A surface crowded with lysines and arginines poses an awkward chemical problem: a binder must displace water to pack against it, yet burying a charge without a partner is costly. The target here, 30S ribosomal protein S15 from Mycoplasma, offered such a surface to an antibody Fv. All structures and binding outcomes below were computed, and none came from an assay.

Target: MSTQSSVNCGDYVFQLQSVWKQIKKLQVHLKQNKKDYYGKLALAKLLSKRRKFLNYLKSKSFDDYQKVIREQSSKSKVVSS

Starting Fv: VH: QVQLVQSGAEVKKPGASVKVSCKASGYTFIDSITHWVRQAPGQGLEWMGYILAGNGDTKYHQNFKDRVTMTRDTSISTAYMELSRLRSDDTAVYYCARQDLDGDDLEGITYWGQGTTVTVSS VL: DIVMSQSPSSLSASVGDRVTITCKSSQSLLYKPYKKNSLAWYQQKPGKSPKLLIYWASTRASGVPDRFSGSGSGTDFTLTISSLQPEDFATYYCQQVYQDPTFGQGTKLEIK

Modelled complex:
Amino acid sequence: MSTQSSVNCGDYVFQLQSVWKQIKKLQVHLKQNKKDYYGKLALAKLLSKRRKFLNYLKSKSFDDYQKVIREQSSKSKVVSS
Amino acid sequence: QVQLVQSGAEVKKPGASVKVSCKASGYTFIDSITHWVRQAPGQGLEWMGYILAGNGDTKYHQNFKDRVTMTRDTSISTAYMELSRLRSDDTAVYYCARQDLDGDDLEGITYWGQGTTVTVSS
Amino acid sequence: DIVMSQSPSSLSASVGDRVTITCKSSQSLLYKPYKKNSLAWYQQKPGKSPKLLIYWASTRASGVPDRFSGSGSGTDFTLTISSLQPEDFATYYCQQVYQDPTFGQGTKLEIK
């Protein structure tokens, strides 16, 4: 772990957790508000933001990237079962 | 330089299906919403639906819901719209258009393909 | 669906004229979380695909000349071309994106 980069990686992990919570909340909202076009745009923007943060995290700390991916995939699978 | 290039003109008989492709270049395809809009001869623009390239989610207008399928192939940056059980009143120019997610929030649809003419006749 | 009604259906004007096109929606387009109206304007020249002019009712898209302006709120919206140029003859469409998008029927502008 680099002392110069550790705070930055922690910030991205925290941001990815926040973005994921927003994505899940918005997905629930959109299931009940199917005509909400701006909600759909907001979801698309959050997915894009998540992708950009994941790409950055992957380039800086592959271990943190893998942990986030595993965590967010497990939560998605648990919800669906 | 953003471009959307659509497949060529199609002539179909009633009851057939058509699949129009829309290849994107000059931007990150996965960060886009692709809309499909058609225009019958001498008529206005009619929104058919959209697809989010990032996760493949779709929304179809009620008029097309039972007959349209929108897909994408992210490996070749291409969106597709398939319309089945064609009728003569499906004769139109079909446009793909994208909304960029990287620009100002909630901008309108900034990039349009050249259009694909689909003619349905017996 | 939100119905979008444009007026007039067509008009003729001379180069240099000020042109006004109106668009009325069947319900308010005010998106309260952003306090902005969810309306866009498009230009379509014969044989060409549409081009975005205005979004959020009054914000000019990149590269659009400043002679194009949008105004209005709620259910009543206006596109104004302040000094008509030869390249402005086209059909103009309003579009709401408050819900699943719908377009107005279009206004055909012919240059005398």
């Amino acid at each position: 772990m680099s002392t110069q980069s550790s705070v930055n990686c922690g910030d991205y992990v925290f941001q990815l957790q926040s973005v994921w919570k927003q994505i899940k909340k918005l997905q629930v909202h959109l299931k009940q508000n199917k005509k909400d076009y701006y909600g759909k745009l907001a979801l698309a923007k959050l997915l894009s933001k998540r992708r950009k943060f994941l790409n950055y995290l992957k380039s800086k700390s592959f271990d943190d990237y893998q942990k986030v991916i595993r965590e967010q995939s497990s939560k998605s699978k648990v919800v669906s079962s | 330089q953003v471009q959307l290039v659509q497949s060529g003109a199609e002539v179909k008989k009633p009851g057939a299906s058509v699949k129009v492709s829309c290849k994107a270049s000059g931007y990150t395809f996965i960060d886009s919403i692709t809309h499909w809009v058609r225009q019958a001869p001498g008529q206005g623009l009619e929104w058919m639906g959209y697809i989010l390239a990032g996760n493949g989610d779709t929304k179809y207008h009620q008029n097309f819901k039972d007959r349209v399928t929108m897909t994408r192939d992210t490996s070749i940056s291409t969106a597709y719209m398939e319309l089945s059980r064609l009728r003569s009143d499906d004769t139109a120019v079909y446009y793909c258009a994208r909304q960029d997610l990287d620009g100002d929030d909630l901008e309108g649809i900034t990039y349009w393909g050249q259009g694909t003419t689909v003619t349905v006749s017996s | 669906d939100i119905v979008m009604s444009q007026s007039p259906s067509s008009l003729s004007a001379s180069v240099g004229d000020r042109v006004t096109i109106t668009c009325k929606s069947s319900q308010s387009l005010l998106y309260k979380p952003y306090k902005k109206n969810s309306l866009a304007w498009y230009q379509q020249k014969p044989g060409k695909s549409p081009k975005l002019l205005i979004y959020w009712a009054s914000t000019r898209a990149s590269g659009v000349p400043d002679r194009f302006s949008g105004s209005g709120s709620g259910t009543d919206f206006t596109l104004t071309i302040s000094s008509l140029q030869p390249e402005d003859f086209a059909t103009y469409y309003c579009q709401q994106v408050y819900q699943d998008p719908t377009f107005g029927q279009g206004t055909k502008l012919e240059i005398k």

The prefixes H: and L: mark the antibody's heavy and light chains, and unprefixed residues belong to the target. Numbering is sequential along each chain. Each mutant was compared with its parent, the best design so far, and only improvements were carried forward.

## Mutant 1: H:106 and L:97

H:leucine 106 to phenylalanine and L:valine 97 to glutamine altered both CDR3 loops of a starting design that could not be placed reliably on the target. We'd expect this mutant to bind more strongly, and it became the parent. H:Phe106 lay against Tyr38, Leu41 and Lys45, while L:Gln97 contacted Tyr37 and Tyr38, hydrogen-bonding to the latter. Either substitution could have anchored the complex.

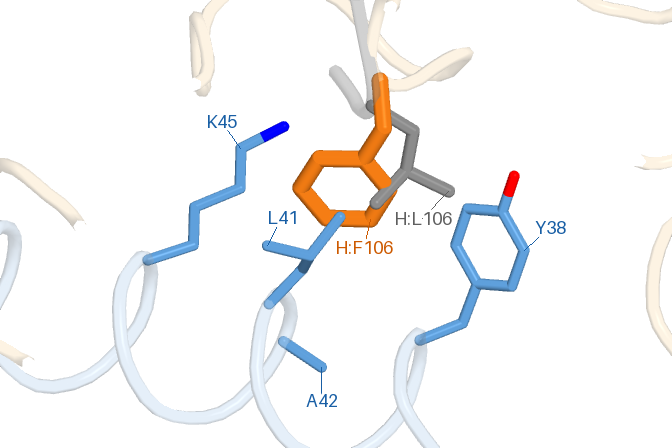
H:leucine 106 (gray) to phenylalanine (orange), with target Tyr38, Leu41, Ala42 and Lys45 in blue. Only one of the repeated predictions is pictured each time, with dashes for its possible hydrogen bonds; the text goes by what most predictions agree on, which may be fewer bonds.

## Mutant 2: H:103

H:glycine 103 to leucine changed a residue whose backbone hydrogen-bonded to Lys45. The prediction classed it as affinity-neutral. Leucine only grazed Lys45, while H:Gln99 gained packing against Tyr37, perhaps offsetting the lost bond.

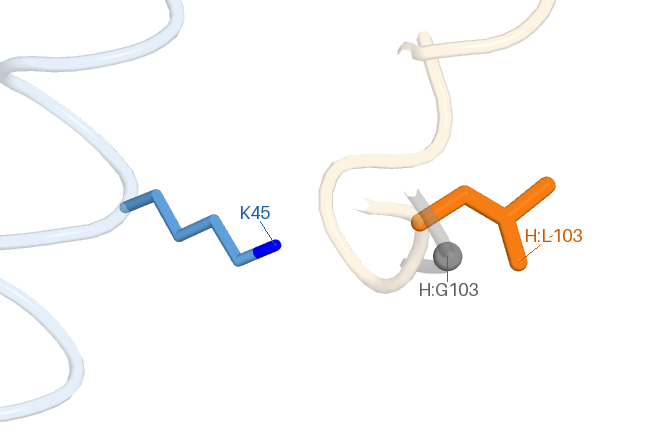
H:glycine 103 to leucine, beside Lys45.

## Mutant 3: H:31

H:aspartate 31 to alanine removed a CDR-H1 carboxylate that hydrogen-bonded to Ser48 and formed a salt bridge with Arg51. The substitution was computed to be binding-neutral. Alanine kept only the packing against Ser48, suggesting that those polar bonds scarcely repaid the cost of shedding water.

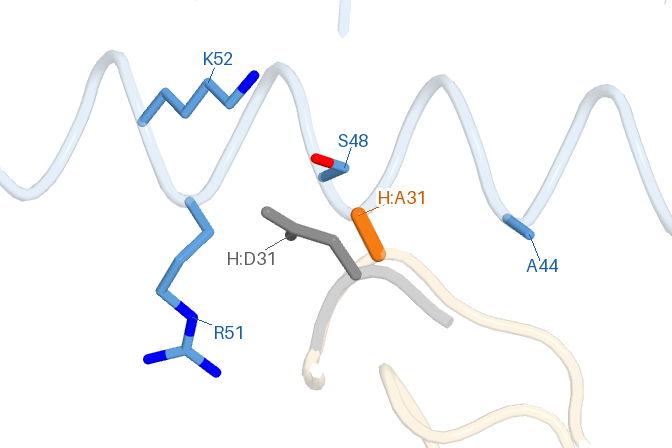
H:aspartate 31 to alanine, near Ser48, Arg51 and Lys52.

## Mutant 4: H:28

H:threonine 28 to tyrosine enlarged a CDR-H1 residue that just brushed Arg51. Predicted engagement with the target remained steady. The ring rested on Lys52, and H:Gln99 gained packing against Tyr37, but a contact with a flexible lysine may have been worth little.

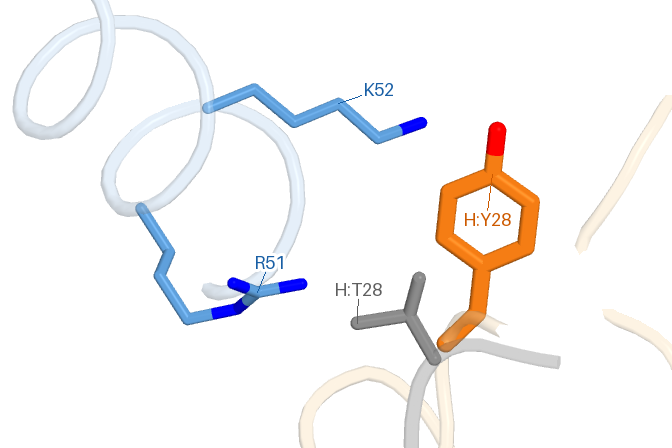
H:threonine 28 to tyrosine, near Arg51 and Lys52.

## Mutant 5: H:33

H:isoleucine 33 to proline replaced a CDR-H1 side chain lying against Leu41. The model said this left the interface about as strong as before. Proline still met Leu41, which may have sufficed. Elsewhere, L:Tyr31 gained contact with Asp36, while losses included the H:Asp57 salt bridge to Lys40.

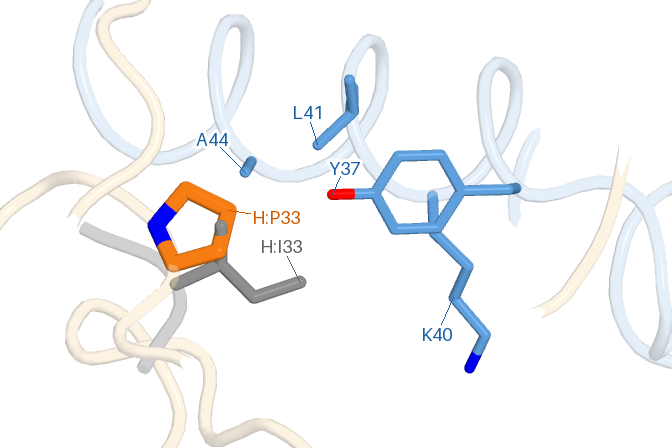
H:isoleucine 33 to proline, with Tyr37, Lys40, Leu41 and Ala44.

## Mutant 6: H:52, H:54 and L:32

H:leucine 52 to valine and H:glycine 54 to aspartate, both in CDR-H2, came with L:lysine 32 to serine. The leucine had touched Lys40 and Leu43; the others had no persistent partner. We'd expect stronger binding from this mutant, and all three substitutions were kept.

H:Val52 settled against Ala44, H:Asp54 formed a salt bridge with Arg51, and L:Ser32 remained unengaged. H:Asp31 gained a bridge to Lys52, although H:Asn55 lost Leu47 and H:Asp57 lost Lys40. Better charge pairing was a plausible cause, but this mutant alone could not apportion the credit.

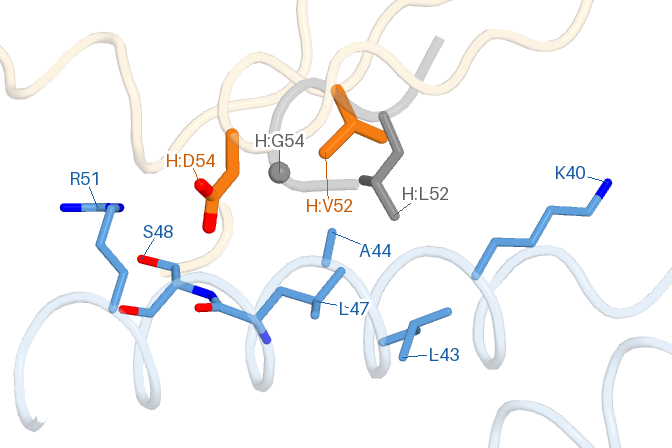
H:leucine 52 to valine and H:glycine 54 to aspartate, with Lys40, Leu43, Ala44 and Arg51.

## Mutant 7: L:99

L:glutamine 99 to glutamate put a charge on a CDR-L3 residue resting against Lys35. Its predicted class was affinity-neutral. Glutamate kept the packing without forming a salt bridge, so merely placing an acid near a lysine seemed insufficient.

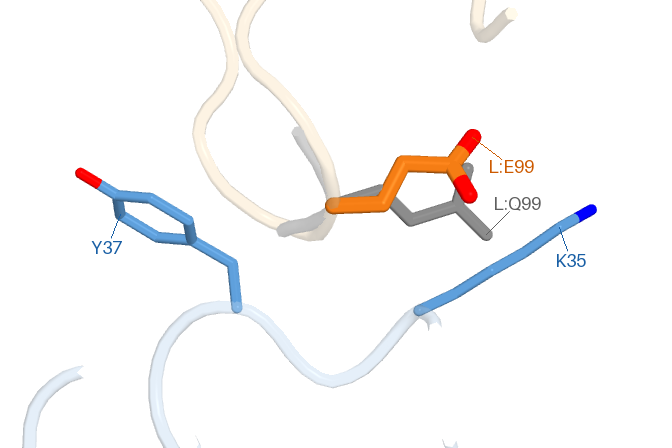
L:glutamine 99 to glutamate, near Lys35 and Tyr37.

## Mutant 8: H:106 and L:100

H:phenylalanine 106 to valine accompanied L:aspartate 100 to methionine. The ring had covered Tyr38, Leu41, Ala42 and Lys45, while the aspartate skimmed Tyr37 and Lys40. The pair was a large predicted loss for binding. The antibody could no longer be placed reliably, so there were no new contacts to interpret. Valine was probably too short for that patch, though losing the acid may also have mattered.

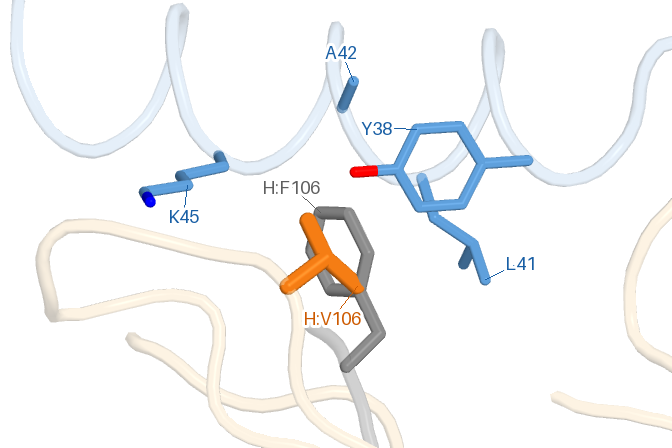
H:phenylalanine 106 to valine, with Tyr38, Leu41, Ala42 and Lys45.

## Mutant 9: H:30, H:54 and L:38

This mutant combined H:isoleucine 30 to glutamate, H:aspartate 54 to glutamine and L:serine 38 to leucine. Isoleucine had packed against Arg51, aspartate had paired with its charge, and serine had hydrogen-bonded to Tyr38. In the prediction, engagement faded.

H:Glu30 hardly reached Arg51, H:Gln54 offered it only a hydrogen bond, and L:Leu38 touched Tyr38 without bonding. H:Leu101 also lost Leu41, and L:Trp56 lost Tyr38. The damage may have been shared among these sites.

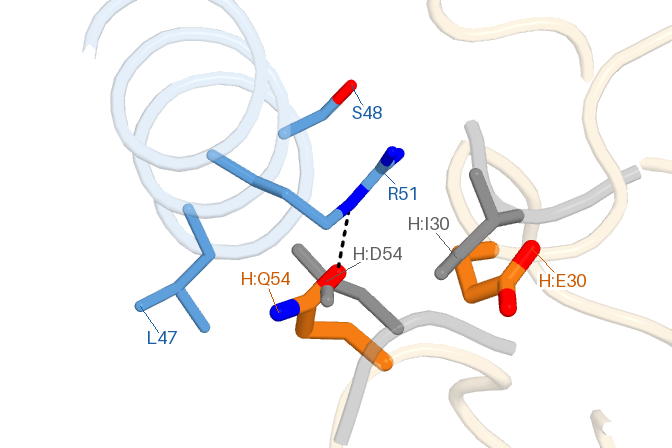
H:aspartate 54 to glutamine and H:isoleucine 30 to glutamate, with Leu47, Ser48 and Arg51.

## Mutant 10: H:54 and H:106

H:aspartate 54 to glycine and H:phenylalanine 106 to leucine restored the starting residues at the Arg51 salt bridge and the patch around Leu41. The model said this weakened the interface. Glycine scarcely met Arg51, and leucine retained Tyr38 and Leu41 but not Ala42 or Lys45. Lost charge pairing and reduced coverage could both have contributed.

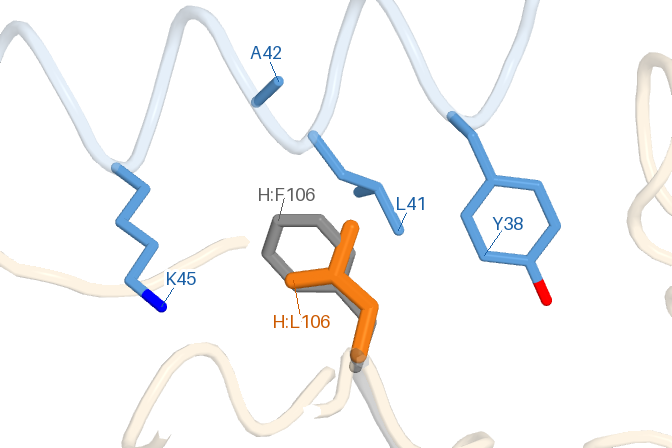
H:phenylalanine 106 to leucine, with Tyr38, Leu41, Ala42 and Lys45.

## Mutant 11: H:102

H:aspartate 102 to serine changed a CDR-H3 residue with no lasting target contact. We'd expect binding stronger than the parent's, so the serine was kept. It only brushed Lys45, but H:Asp54 gained packing and a hydrogen bond with Ser48, and L:Tyr31 bonded to the Gly39 backbone. Meanwhile H:Ile30 lost Arg51, and H:Asp31 lost its bonds to Ser48 and Arg51. The benefit may have been indirect; these exchanges did not clearly explain it.

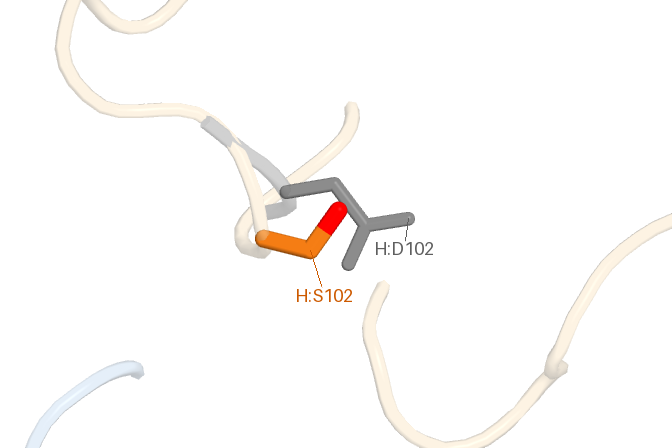
H:aspartate 102 to serine, with no target residue near enough to draw.

## Mutant 12: H:50 and L:38

H:tyrosine 50 to leucine and L:serine 38 to phenylalanine replaced a ring lying against Tyr37 and a hydroxyl bonded to Tyr38. Together they were a large computed loss for binding. Leucine still met Tyr37, but phenylalanine hardly reached Tyr38. The antibody shifted, bringing L:Pro33 onto Leu26 and His29 and breaking contacts with Ala44 and Ser48, along with the H:His35 bond to Tyr37. Reshaping the surroundings of both target tyrosines probably spoiled their fit.

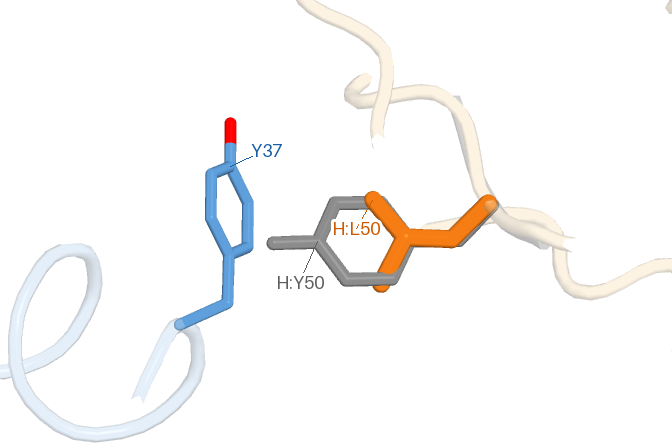
H:tyrosine 50 to leucine beside Tyr37, with the parent overlaid on the new pose.

## Mutant 13: H:50 and L:99

H:tyrosine 50 to phenylalanine and L:glutamine 99 to valine removed polar groups from residues touching Tyr37 and Lys35, respectively. Modelled engagement diminished. Both contacts survived, and H:Phe50 also reached Lys40. H:Asp54 moved its hydrogen bond to the Ser48 backbone and L:Tyr31 lost Gly39, while CDR-H1 regained contacts with Ser48 and Arg51. No clear cause emerged from this reshuffling.

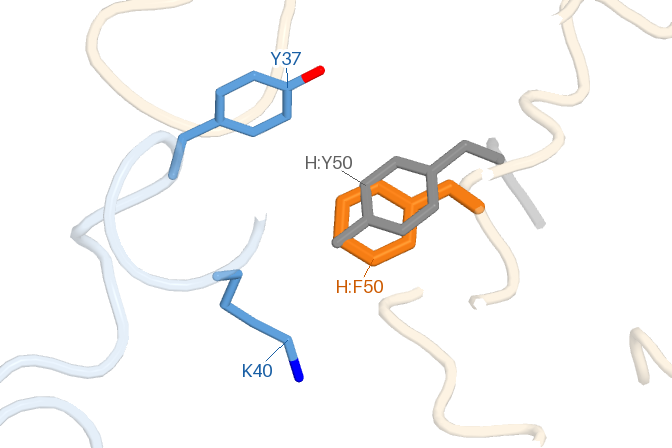
H:tyrosine 50 to phenylalanine, near Tyr37 and Lys40.

## Mutant 14: H:54

H:aspartate 54 to glycine, now alone, deleted a side chain that hydrogen-bonded to Ser48 and formed a salt bridge with Arg51. The prediction classed it as affinity-reducing. Glycine made only glancing contact with Arg51. Although H:Ile30 recovered Arg51 and H:Asp31 bonded to Ser48, they apparently could not replace the aspartate's contribution.

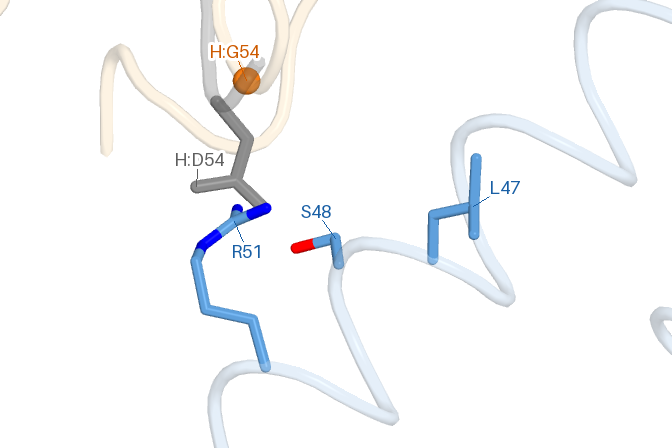
H:aspartate 54 to glycine, with Leu47, Ser48 and Arg51.

## Mutant 15: H:54

H:aspartate 54 to tyrosine exchanged the same partner of Ser48 and Arg51 for an aromatic ring. This was a large predicted loss for binding. Tyrosine lay against Leu47 and Arg51, but H:Val52 left Ala44 and L:Asp100 lost a salt bridge to Lys40. Since glycine had cost less, the added bulk probably compounded the missing charge.

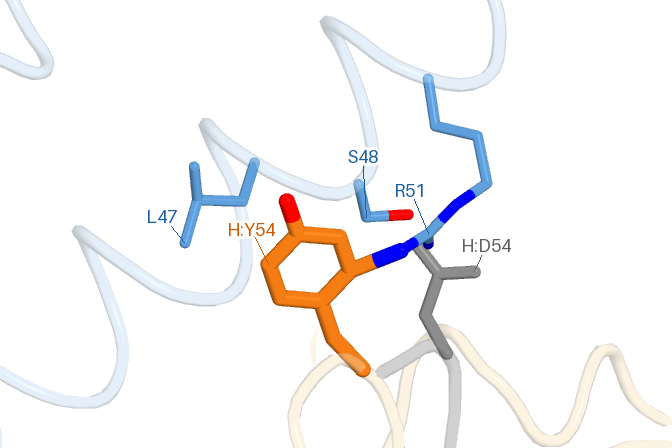
H:aspartate 54 to tyrosine, with Leu47, Ser48 and Arg51.

## Mutant 16: H:54 and H:106

H:aspartate 54 to glycine and H:phenylalanine 106 to leucine recurred, now in the parent carrying H:Ser102. The aspartate had held Ser48 and Arg51, and the ring had covered Tyr38, Leu41 and Ala42. The model said the pair greatly weakened the interface.

Glycine had no stable contact and leucine kept only Tyr38. H:Asp104 lost its bridge to Lys45 and L:Gln97 its bond to Tyr37, although CDR-H1 regained contacts. The drop exceeded that for glycine alone, implying that the phenylalanine mattered in its own right.

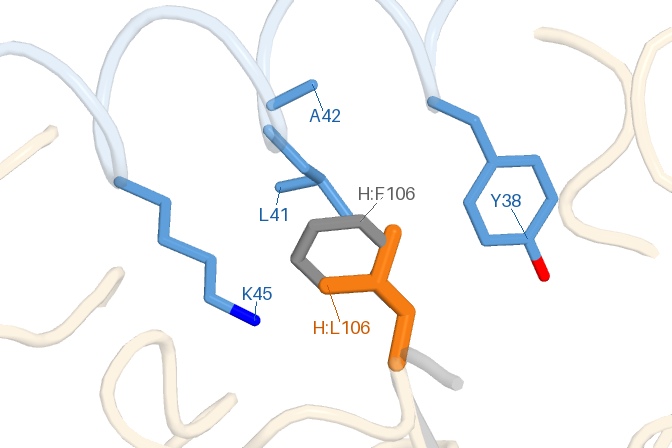
H:phenylalanine 106 to leucine, near Tyr38, Leu41, Ala42 and Lys45.

## Mutant 17: H:30

H:isoleucine 30 to threonine altered a residue that lightly touched Ser48 and Lys52. We'd expect this mutant to bind more strongly, and it became the parent. Threonine made the same faint contacts, and L:Tyr31 lost its bond to Gly39, so the contacts did not explain the gain.

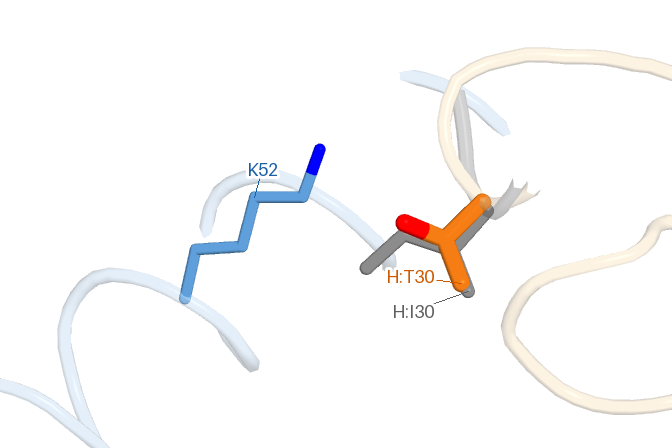
H:isoleucine 30 to threonine, beside Lys52.

## Mutant 18: H:50 and H:99

H:tyrosine 50 to glutamate and H:glutamine 99 to isoleucine replaced two partners of Tyr37, the first packing against it and the second hydrogen-bonding. The predicted class was strongly affinity-reducing. H:Glu50 paired with Lys40, H:Ile99 contacted Tyr37 and Leu41, and H:Thr30 bonded to Arg51. However, H:Val52 left Ala44, and L:Gln97 also lost its bond to Tyr37. The new interactions apparently could not repay stripping that tyrosine of polar and aromatic partners.

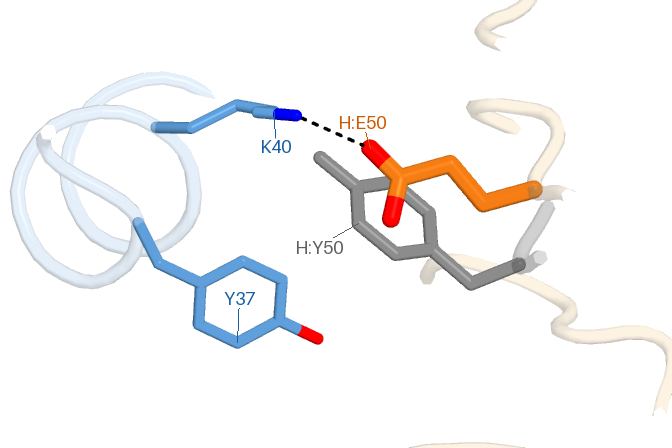
H:tyrosine 50 to glutamate, near Tyr37 and Lys40.

## The resulting design

Mutant 17 was the best overall, with predicted binding far better than the start's. It carried H:Thr30, H:Val52, H:Asp54, H:Ser102, H:Phe106, L:Ser32 and L:Gln97.

Final Fv: VH: QVQLVQSGAEVKKPGASVKVSCKASGYTFTDSITHWVRQAPGQGLEWMGYIVADNGDTKYHQNFKDRVTMTRDTSISTAYMELSRLRSDDTAVYYCARQDLSGDDFEGITYWGQGTTVTVSS VL: DIVMSQSPSSLSASVGDRVTITCKSSQSLLYSPYKKNSLAWYQQKPGKSPKLLIYWASTRASGVPDRFSGSGSGTDFTLTISSLQPEDFATYYCQQQYQDPTFGQGTKLEIK

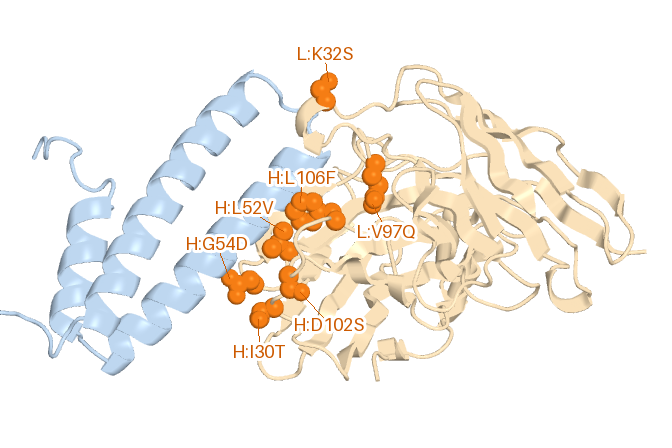
The final complex, with the target pale blue, the antibody pale orange and the substituted side chains as orange spheres.

## What the predictions favored

The predictions favored a close fit around Tyr37 and Tyr38 that combined packing with hydrogen bonds. Tyr37 lay against H:Tyr50 and bonded to H:His35, H:Gln99 and L:Gln97. Tyr38 sat among L:Tyr31, L:Tyr34 and L:Trp56 and bonded to the small L:Ser38.

The best-supported preferences were an aromatic ring at H:106, spanning Tyr38, Leu41, Ala42 and Lys45, and a short acid at H:54, facing Arg51. H:Asp31, H:Asp104 and L:Asp100 paired with Lys52, Lys45 and Lys40, respectively. Yet acids were not favored everywhere: glutamate added nothing at L:99, H:Asp31 was dispensable in an early parent, and serine outperformed aspartate at H:102. A small, neutral polar residue also suited H:30.

The predictions argued against shrinking H:106 or making H:54 neutral, especially with a bulky ring. They also cautioned against enlarging L:38 or replacing H:Tyr50 or H:Gln99, although those substitutions were only ever seen in combination with others.